Side chains at the interface of a nanobody and a BEN domain protein

The starting design was a 126-residue nanobody modelled against a largely helical patch of BEN domain-containing protein 5-like, from Rhipicephalinae ticks.

Target sequence: MAPHSGPSKDSLFVKDLLLGIWPKDQLKNRSLQGKRCPRFPDRPAKAPLTPWKVEVMRDCYRRRLQRQGIPETLMPAALKQLNHFVVEKLADLERLAKR

Starting nanobody: QVQLVESGGGLVQAGGSLRLSCAVSGRLSSIFAMGWFRQAPGKEREFVATILIRYGTTLYADSVKGRFTISRDTAKNMVFLQMNSLKIEDTALYYCAVLKYLPNPLKVPDSDIAYWGQGTQVTVSS

Numbering runs sequentially along each chain, without an antibody scheme. All structures were computed, and every verdict on binding is a prediction drawn from a modelled interface, not a measurement.

In CDR1, the binder's Phe32 rested on the target's Gly20 and Ile21. In CDR2, Tyr55 lay against target Pro3, Phe13, Leu17 and Cys60, with Thr57 on Cys60 and Leu59 on Val56. In CDR3, Tyr101 covered target Ile21, Trp22 and Pro23, and Pro105 met Trp52. The binder's Leu102 nestled among Ile21, Trp52, Lys53 and Val56, its backbone hydrogen-bonded to Lys53 and to the backbone of Ile21. Mutations below always refer to the binder.

The first step was Y55H + Y101W + P103V + V108S. Besides the two interface tyrosines, it replaced Pro103, which grazed target Trp52, and Val108, which made no lasting contact. Grafting these onto the starting design was predicted to improve its grip, and the variant became the running best. His55 gave up target Cys60 but gained a hydrogen bond to Asp16, while Trp101 covered Trp22 and Pro23. Val103 and Ser108 stayed peripheral. A ring that both packs and hydrogen-bonds plausibly suited position 55, though no mutation could be credited alone.

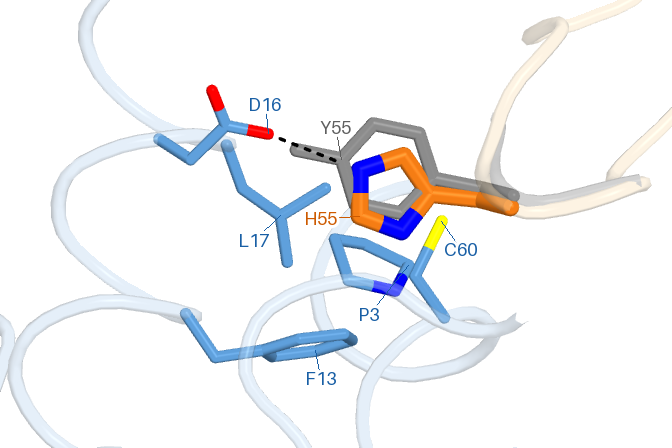
Y55H among target Pro3, Phe13, Asp16, Leu17 and Cys60, with the old side chain gray, the new one orange and target residues blue. The close-ups each come from a single predicted structure, whose polar contacts are dashed; the text counts only contacts that most of the models share.

Next came F32Q + R54L + T57M + L102M. In the running best, Phe32 lay across target Asp16, Leu17, Gly20 and Ile21, Arg54 touched Pro3 and formed a salt bridge with Asp16, Thr57 met Cys60, and Leu102 sat among Ile21, Trp52 and Val56. The mutant was expected to bind far less avidly. It could not be placed reliably, perhaps because aromatic packing and a charge pair vanished together.

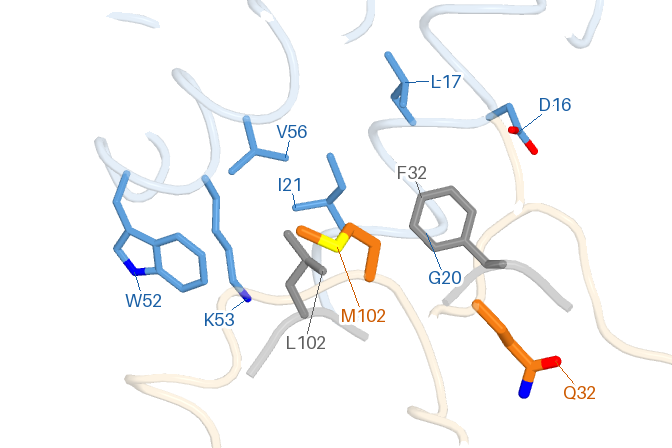
L102M and F32Q, overlaid on the earlier pose, near target Leu17, Gly20, Ile21, Trp52 and Val56.

F32I + G56N + L59V + L102I again changed Phe32 and Leu102, along with Gly56, which brushed target Arg63, and Leu59, which leaned on Val56. With these mutations, engagement was predicted to be severely impaired, and no dependable pose emerged. The hydrophobic positions had stayed hydrophobic, so shape may have mattered: isoleucine and valine branch closer to the backbone than the residues they replaced.

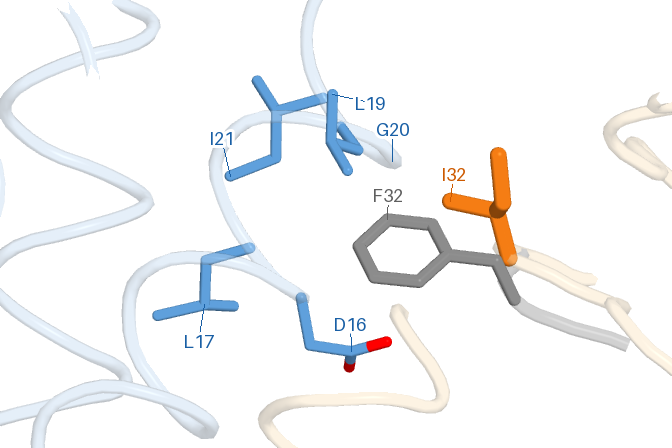
F32I, overlaid on the earlier pose, beside target Asp16, Leu17, Gly20 and Ile21.

F32E + T57E + L59W + L102F replaced the residues lying on the target's Gly20, Cys60, Val56 and Ile21, respectively. When they were introduced, the modelled complex was much weaker and its geometry uncertain. Glu32 would have brought negative charge near target Asp16, and the larger rings may have crowded Val56.

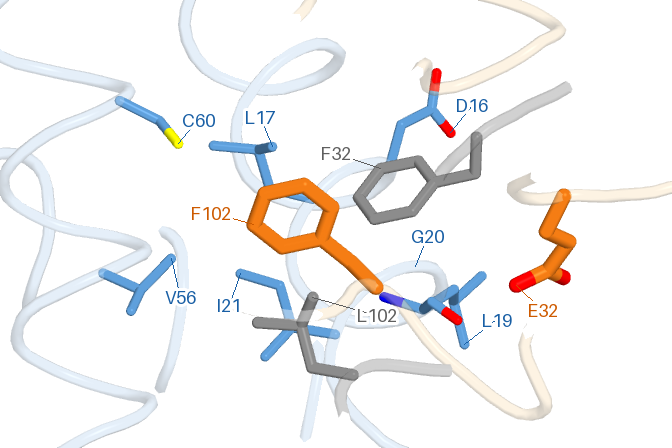
L102F and F32E with target Asp16, Leu17, Gly20, Ile21 and Val56.

The following step, R54L + G56Y, altered the arginine paired with target Asp16 and the glycine near Arg63. The prediction marked it as strongly affinity-reducing, with no settled binding mode. Leucine cannot form a salt bridge, and tyrosine needs room and backbone angles that a glycine site may not offer. Either could have been responsible.

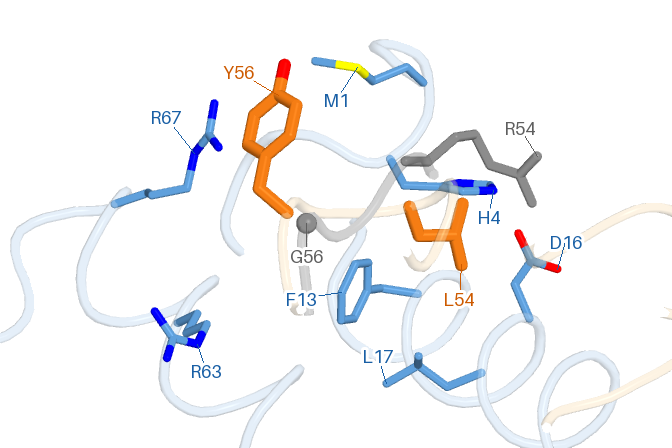
R54L and G56Y near target Phe13, Asp16, Leu17, Arg63 and Arg67.

F32G + H55Q + N104E + P105R changed the rings packed against target Leu17, plus Asn104, which skimmed Trp52, and Pro105, which rested on it. Grafting this set onto the running best greatly loosened its predicted grip and left the pose unresolved. Losing both rings probably stripped away much of the packing, and replacing proline may have relaxed CDR3.

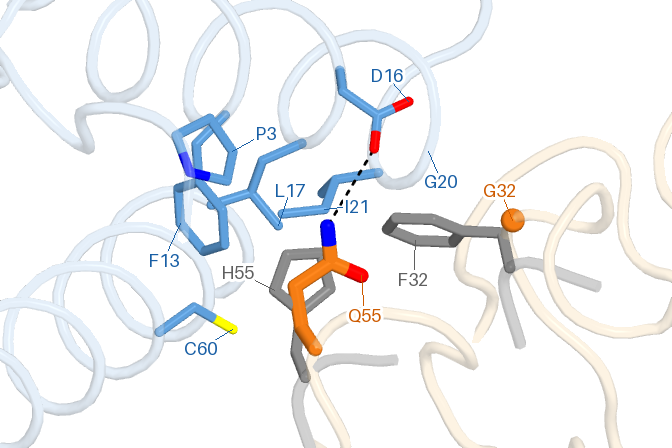
H55Q and F32G with target Phe13, Asp16, Leu17, Gly20 and Ile21.

T57K was then made alone, at the CDR2 threonine touching target Cys60. This mutant was expected to bind much less avidly than the running best. With no credible pose, there were no new contacts to explain why lysine fared poorly in this background.

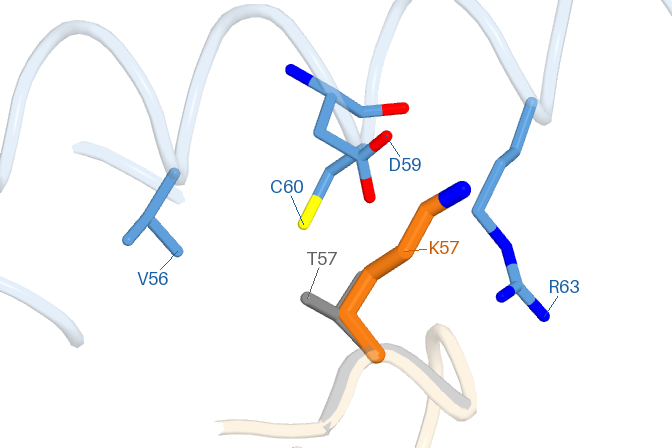
T57K, overlaid on the earlier pose, near target Val56, Asp59, Cys60 and Arg63.

L99P + W101Y changed CDR3's Leu99, which had no stable target contact, and Trp101, which covered target Trp22 and Pro23. With this pair, predicted engagement was roughly preserved, and the running best stood. Tyr101 covered the same residues, and the binder's Asn104 settled against Trp52. Either aromatic ring seemed able to serve this target loop.

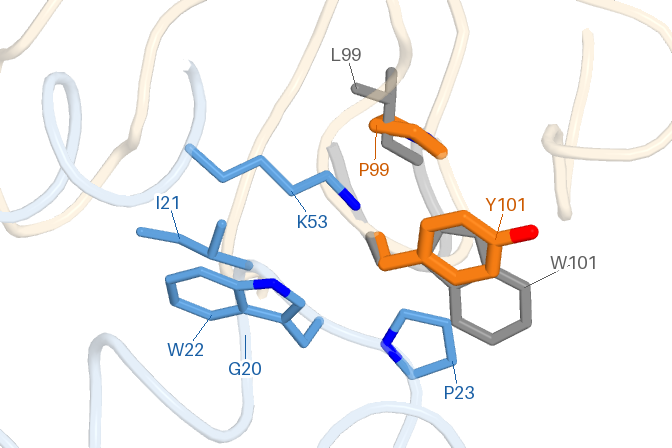
W101Y and L99P with target Gly20, Ile21, Trp22, Pro23 and Lys53.

K100F replaced a CDR3 lysine that only grazed target Gly20. Once it was introduced, the computed complex was far weaker, without a trustworthy pose. So faint a contact did not explain the loss; the lysine may have supported the loop's shape or its exposure to water.

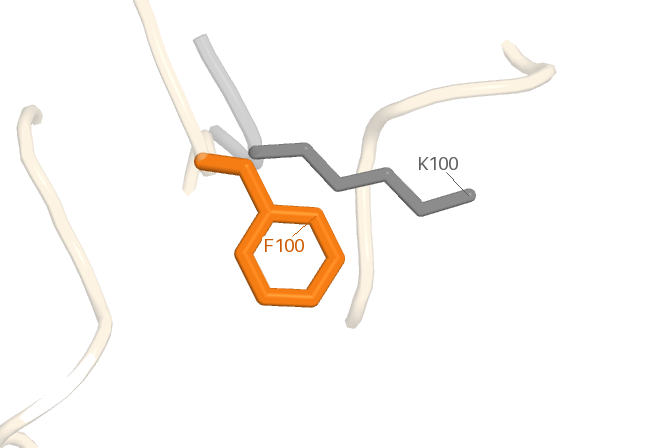
K100F overlaid on the earlier pose, with no target residue close enough to draw.

H55Y + W101L altered the histidine bonded to target Asp16 and the tryptophan over Trp22 and Pro23. The pair was predicted to reduce affinity sharply, and its placement was uncertain. Tyr55 had been compatible with a pose in the starting design, so suspicion fell partly on the missing ring at 101, although losing the histidine's hydrogen bond could also have counted.

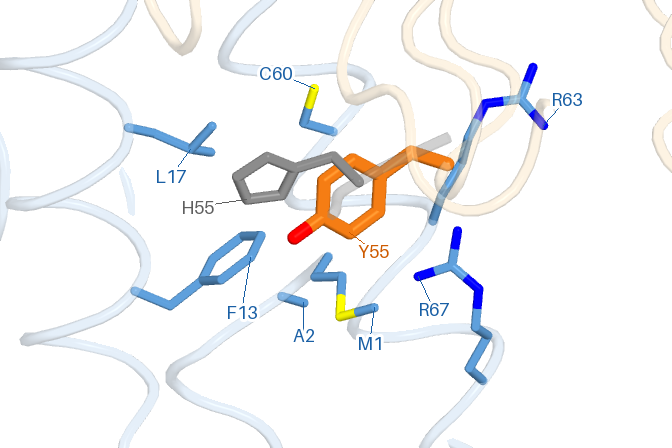
H55Y near target Phe13, Leu17, Cys60 and Arg63.

R54K + L102F changed the arginine bridging to target Asp16 and the leucine between Ile21, Trp52 and Val56. Adding them to the running best was predicted to loosen its grip greatly, and no clear pose remained. Lysine kept the charge but lacked arginine's forked hydrogen-bonding group, while phenylalanine may have overfilled the leucine's site.

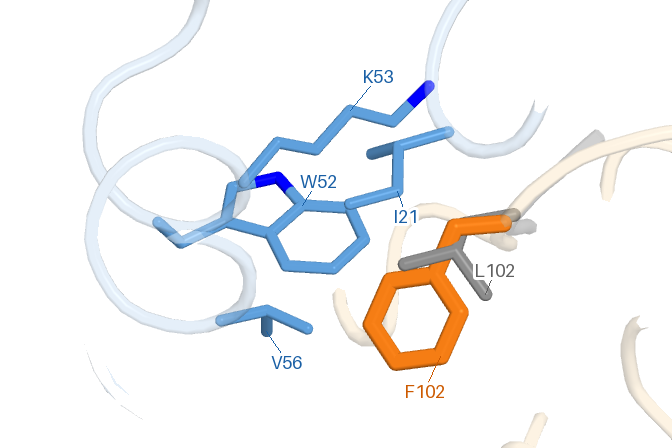
L102F among target Ile21, Trp52, Lys53 and Val56.

L59H + K100A replaced the leucine on target Val56 and the lysine near Gly20. The mutant was expected to bind far less avidly, and could not be positioned with confidence. Polar histidine may have been a poor partner for valine, and Lys100 had again been removed, so the causes could not be separated.

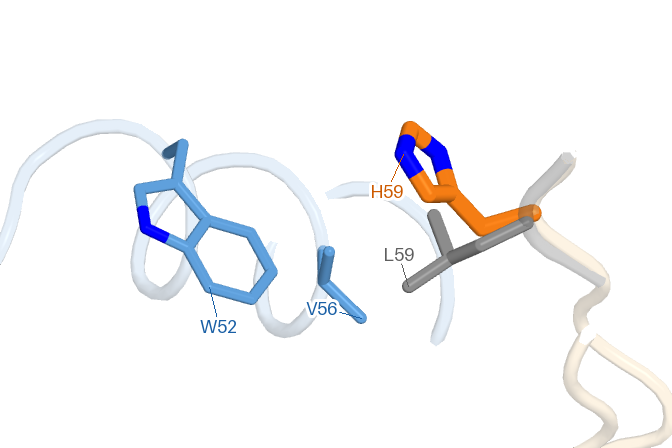
L59H, overlaid on the earlier pose, beside target Trp52 and Val56.

P109Y altered a CDR3 proline with no lasting target contact. With it, predicted engagement was enhanced, and the variant became the running best. Tyr109 also stayed clear of the target, but the binder's Leu102 regained packing against target Lys53. The benefit was probably indirect, through the way CDR3 presented its contact residues.

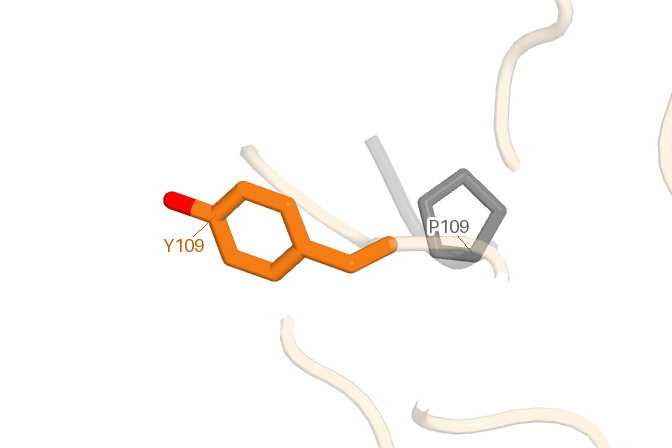
P109Y, with no target residue near enough to show.

L28I + T57K changed Leu28, a CDR1 residue away from the target, and Thr57, which now both touched target Cys60 and hydrogen-bonded to Arg63. With these introduced, the modelled complex was much weaker. Lys57 lay along Val56, Asp59 and Cys60 and formed a salt bridge with Asp59, while Ile28 made no steady contact. However, the Arg63 bond was gone, as was the packing of binder His55 on Cys60 and of Leu102 on Lys53. These losses may have outweighed the new charge pair.

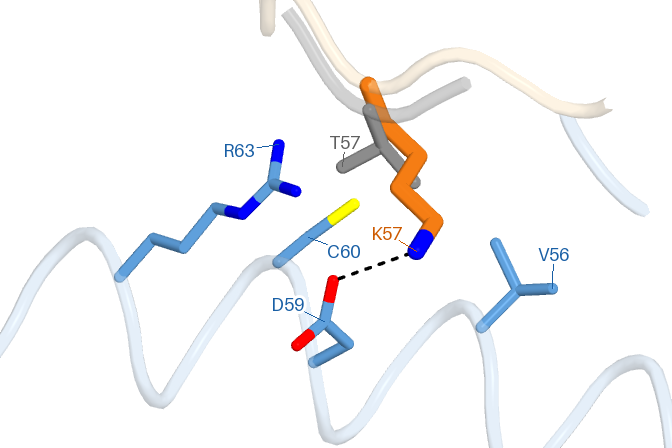
T57K with target Val56, Asp59, Cys60 and Arg63.

F32D + K100T + L102I + N104D replaced Phe32 on target Leu17, Gly20 and Ile21, Lys100 near Gly20, Leu102 in its hydrophobic site, and Asn104 on Trp52. The set was predicted to be heavily affinity-reducing and gave no reliable pose. A charge on the nonpolar surface under Phe32 was one plausible cause among several.

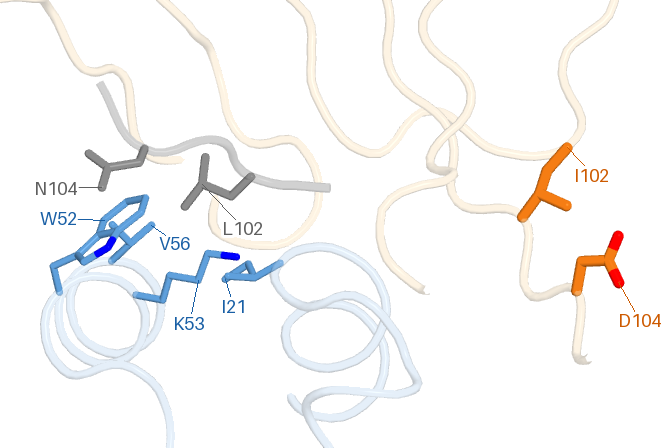
L102I and N104D, overlaid on the earlier pose, near target Ile21, Trp52, Lys53 and Val56.

A33S changed a CDR1 alanine that did not steadily touch the target. Grafting it onto the running best left the predicted grip about the same, and it was not kept. Ser33 also stayed off the interface, where a small added hydroxyl apparently mattered little.

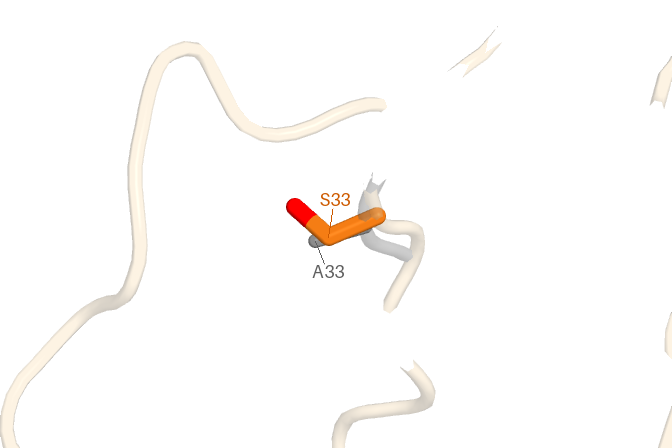
A33S, with no target residue within drawing distance.

T57K + N104D changed the threonine contacting target Cys60 and Arg63 and the asparagine on Trp52. The mutant was expected to bind more avidly, and it became the running best. Lys57 again stretched along Val56 and Cys60 and paired with Asp59, Asp104 stayed on Trp52, and this time no packing was lost elsewhere. The same salt bridge had appeared in a much poorer variant, so it could not explain the gain alone. Asp104 may have helped by offsetting the added charge or steadying CDR3, but it was never tested by itself.

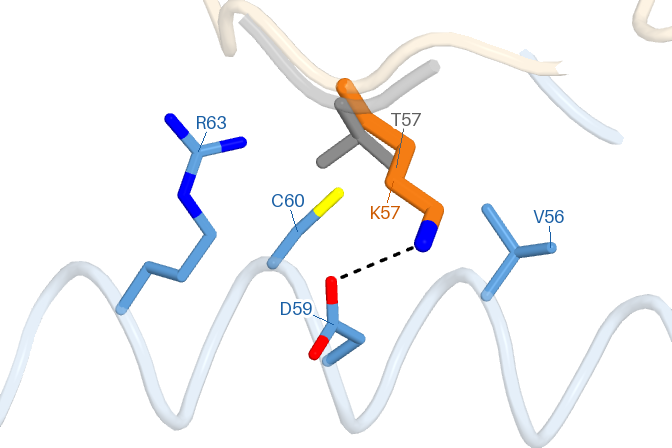
T57K beside target Val56, Asp59, Cys60 and Arg63.

R54H + G56Q replaced the arginine paired with target Asp16 and the glycine bordering Arg63. With these mutations, engagement was predicted to be badly impaired, and the pose was indeterminate. Histidine, shorter and mostly neutral, probably could not sustain the salt bridge, and glutamine may have strained the loop.

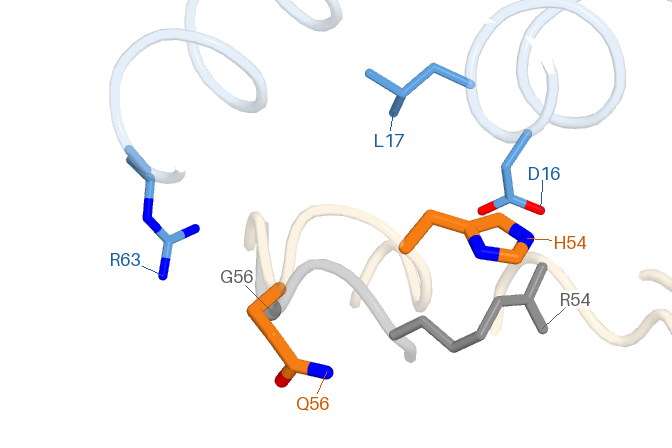
R54H and G56Q, overlaid on the earlier pose, near target Asp16, Leu17 and Arg63.

The best design overall therefore carried Y55H + T57K + Y101W + P103V + N104D + V108S + P109Y. Its interface was confidently modelled, and it was predicted to bind far better than the start.

Final nanobody: QVQLVESGGGLVQAGGSLRLSCAVSGRLSSIFAMGWFRQAPGKEREFVATILIRHGKTLYADSVKGRFTISRDTAKNMVFLQMNSLKIEDTALYYCAVLKWLVDPLKSYDSDIAYWGQGTQVTVSS

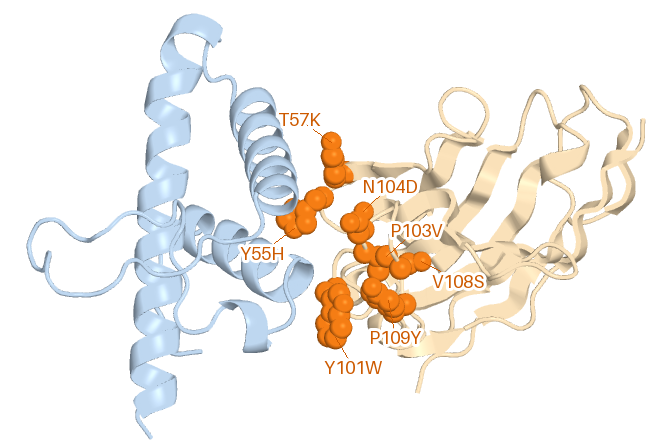
The whole final complex, target pale blue and binder pale orange, with side chains that differ from the start as orange spheres.

The predictions favored hydrophobic cover with polar partners for the target's aspartates. On the binder, that meant Phe32 over target Leu17, Gly20 and Ile21; tryptophan or tyrosine at 101 over Trp22 and Pro23; and Leu102 among Ile21, Trp52, Lys53 and Val56, anchored by backbone hydrogen bonds. Target Asp16 was met by Arg54 and His55, the latter also packing on Phe13 and Leu17 and bonding through its backbone to Arg63. Lys57 reached target Asp59, but was favored only alongside Asp104, which lay on Trp52. Away from the interface, tyrosine was preferred to proline at 109.

The predictions argued against replacing Phe32, Arg54, Gly56, Leu59 or Leu102, even with similar residues, although those changes always came in combinations and their individual costs remained uncertain. They also disfavored phenylalanine in place of Lys100, despite its faint contact, and gave no reason to trust a new salt bridge when packing elsewhere was lost.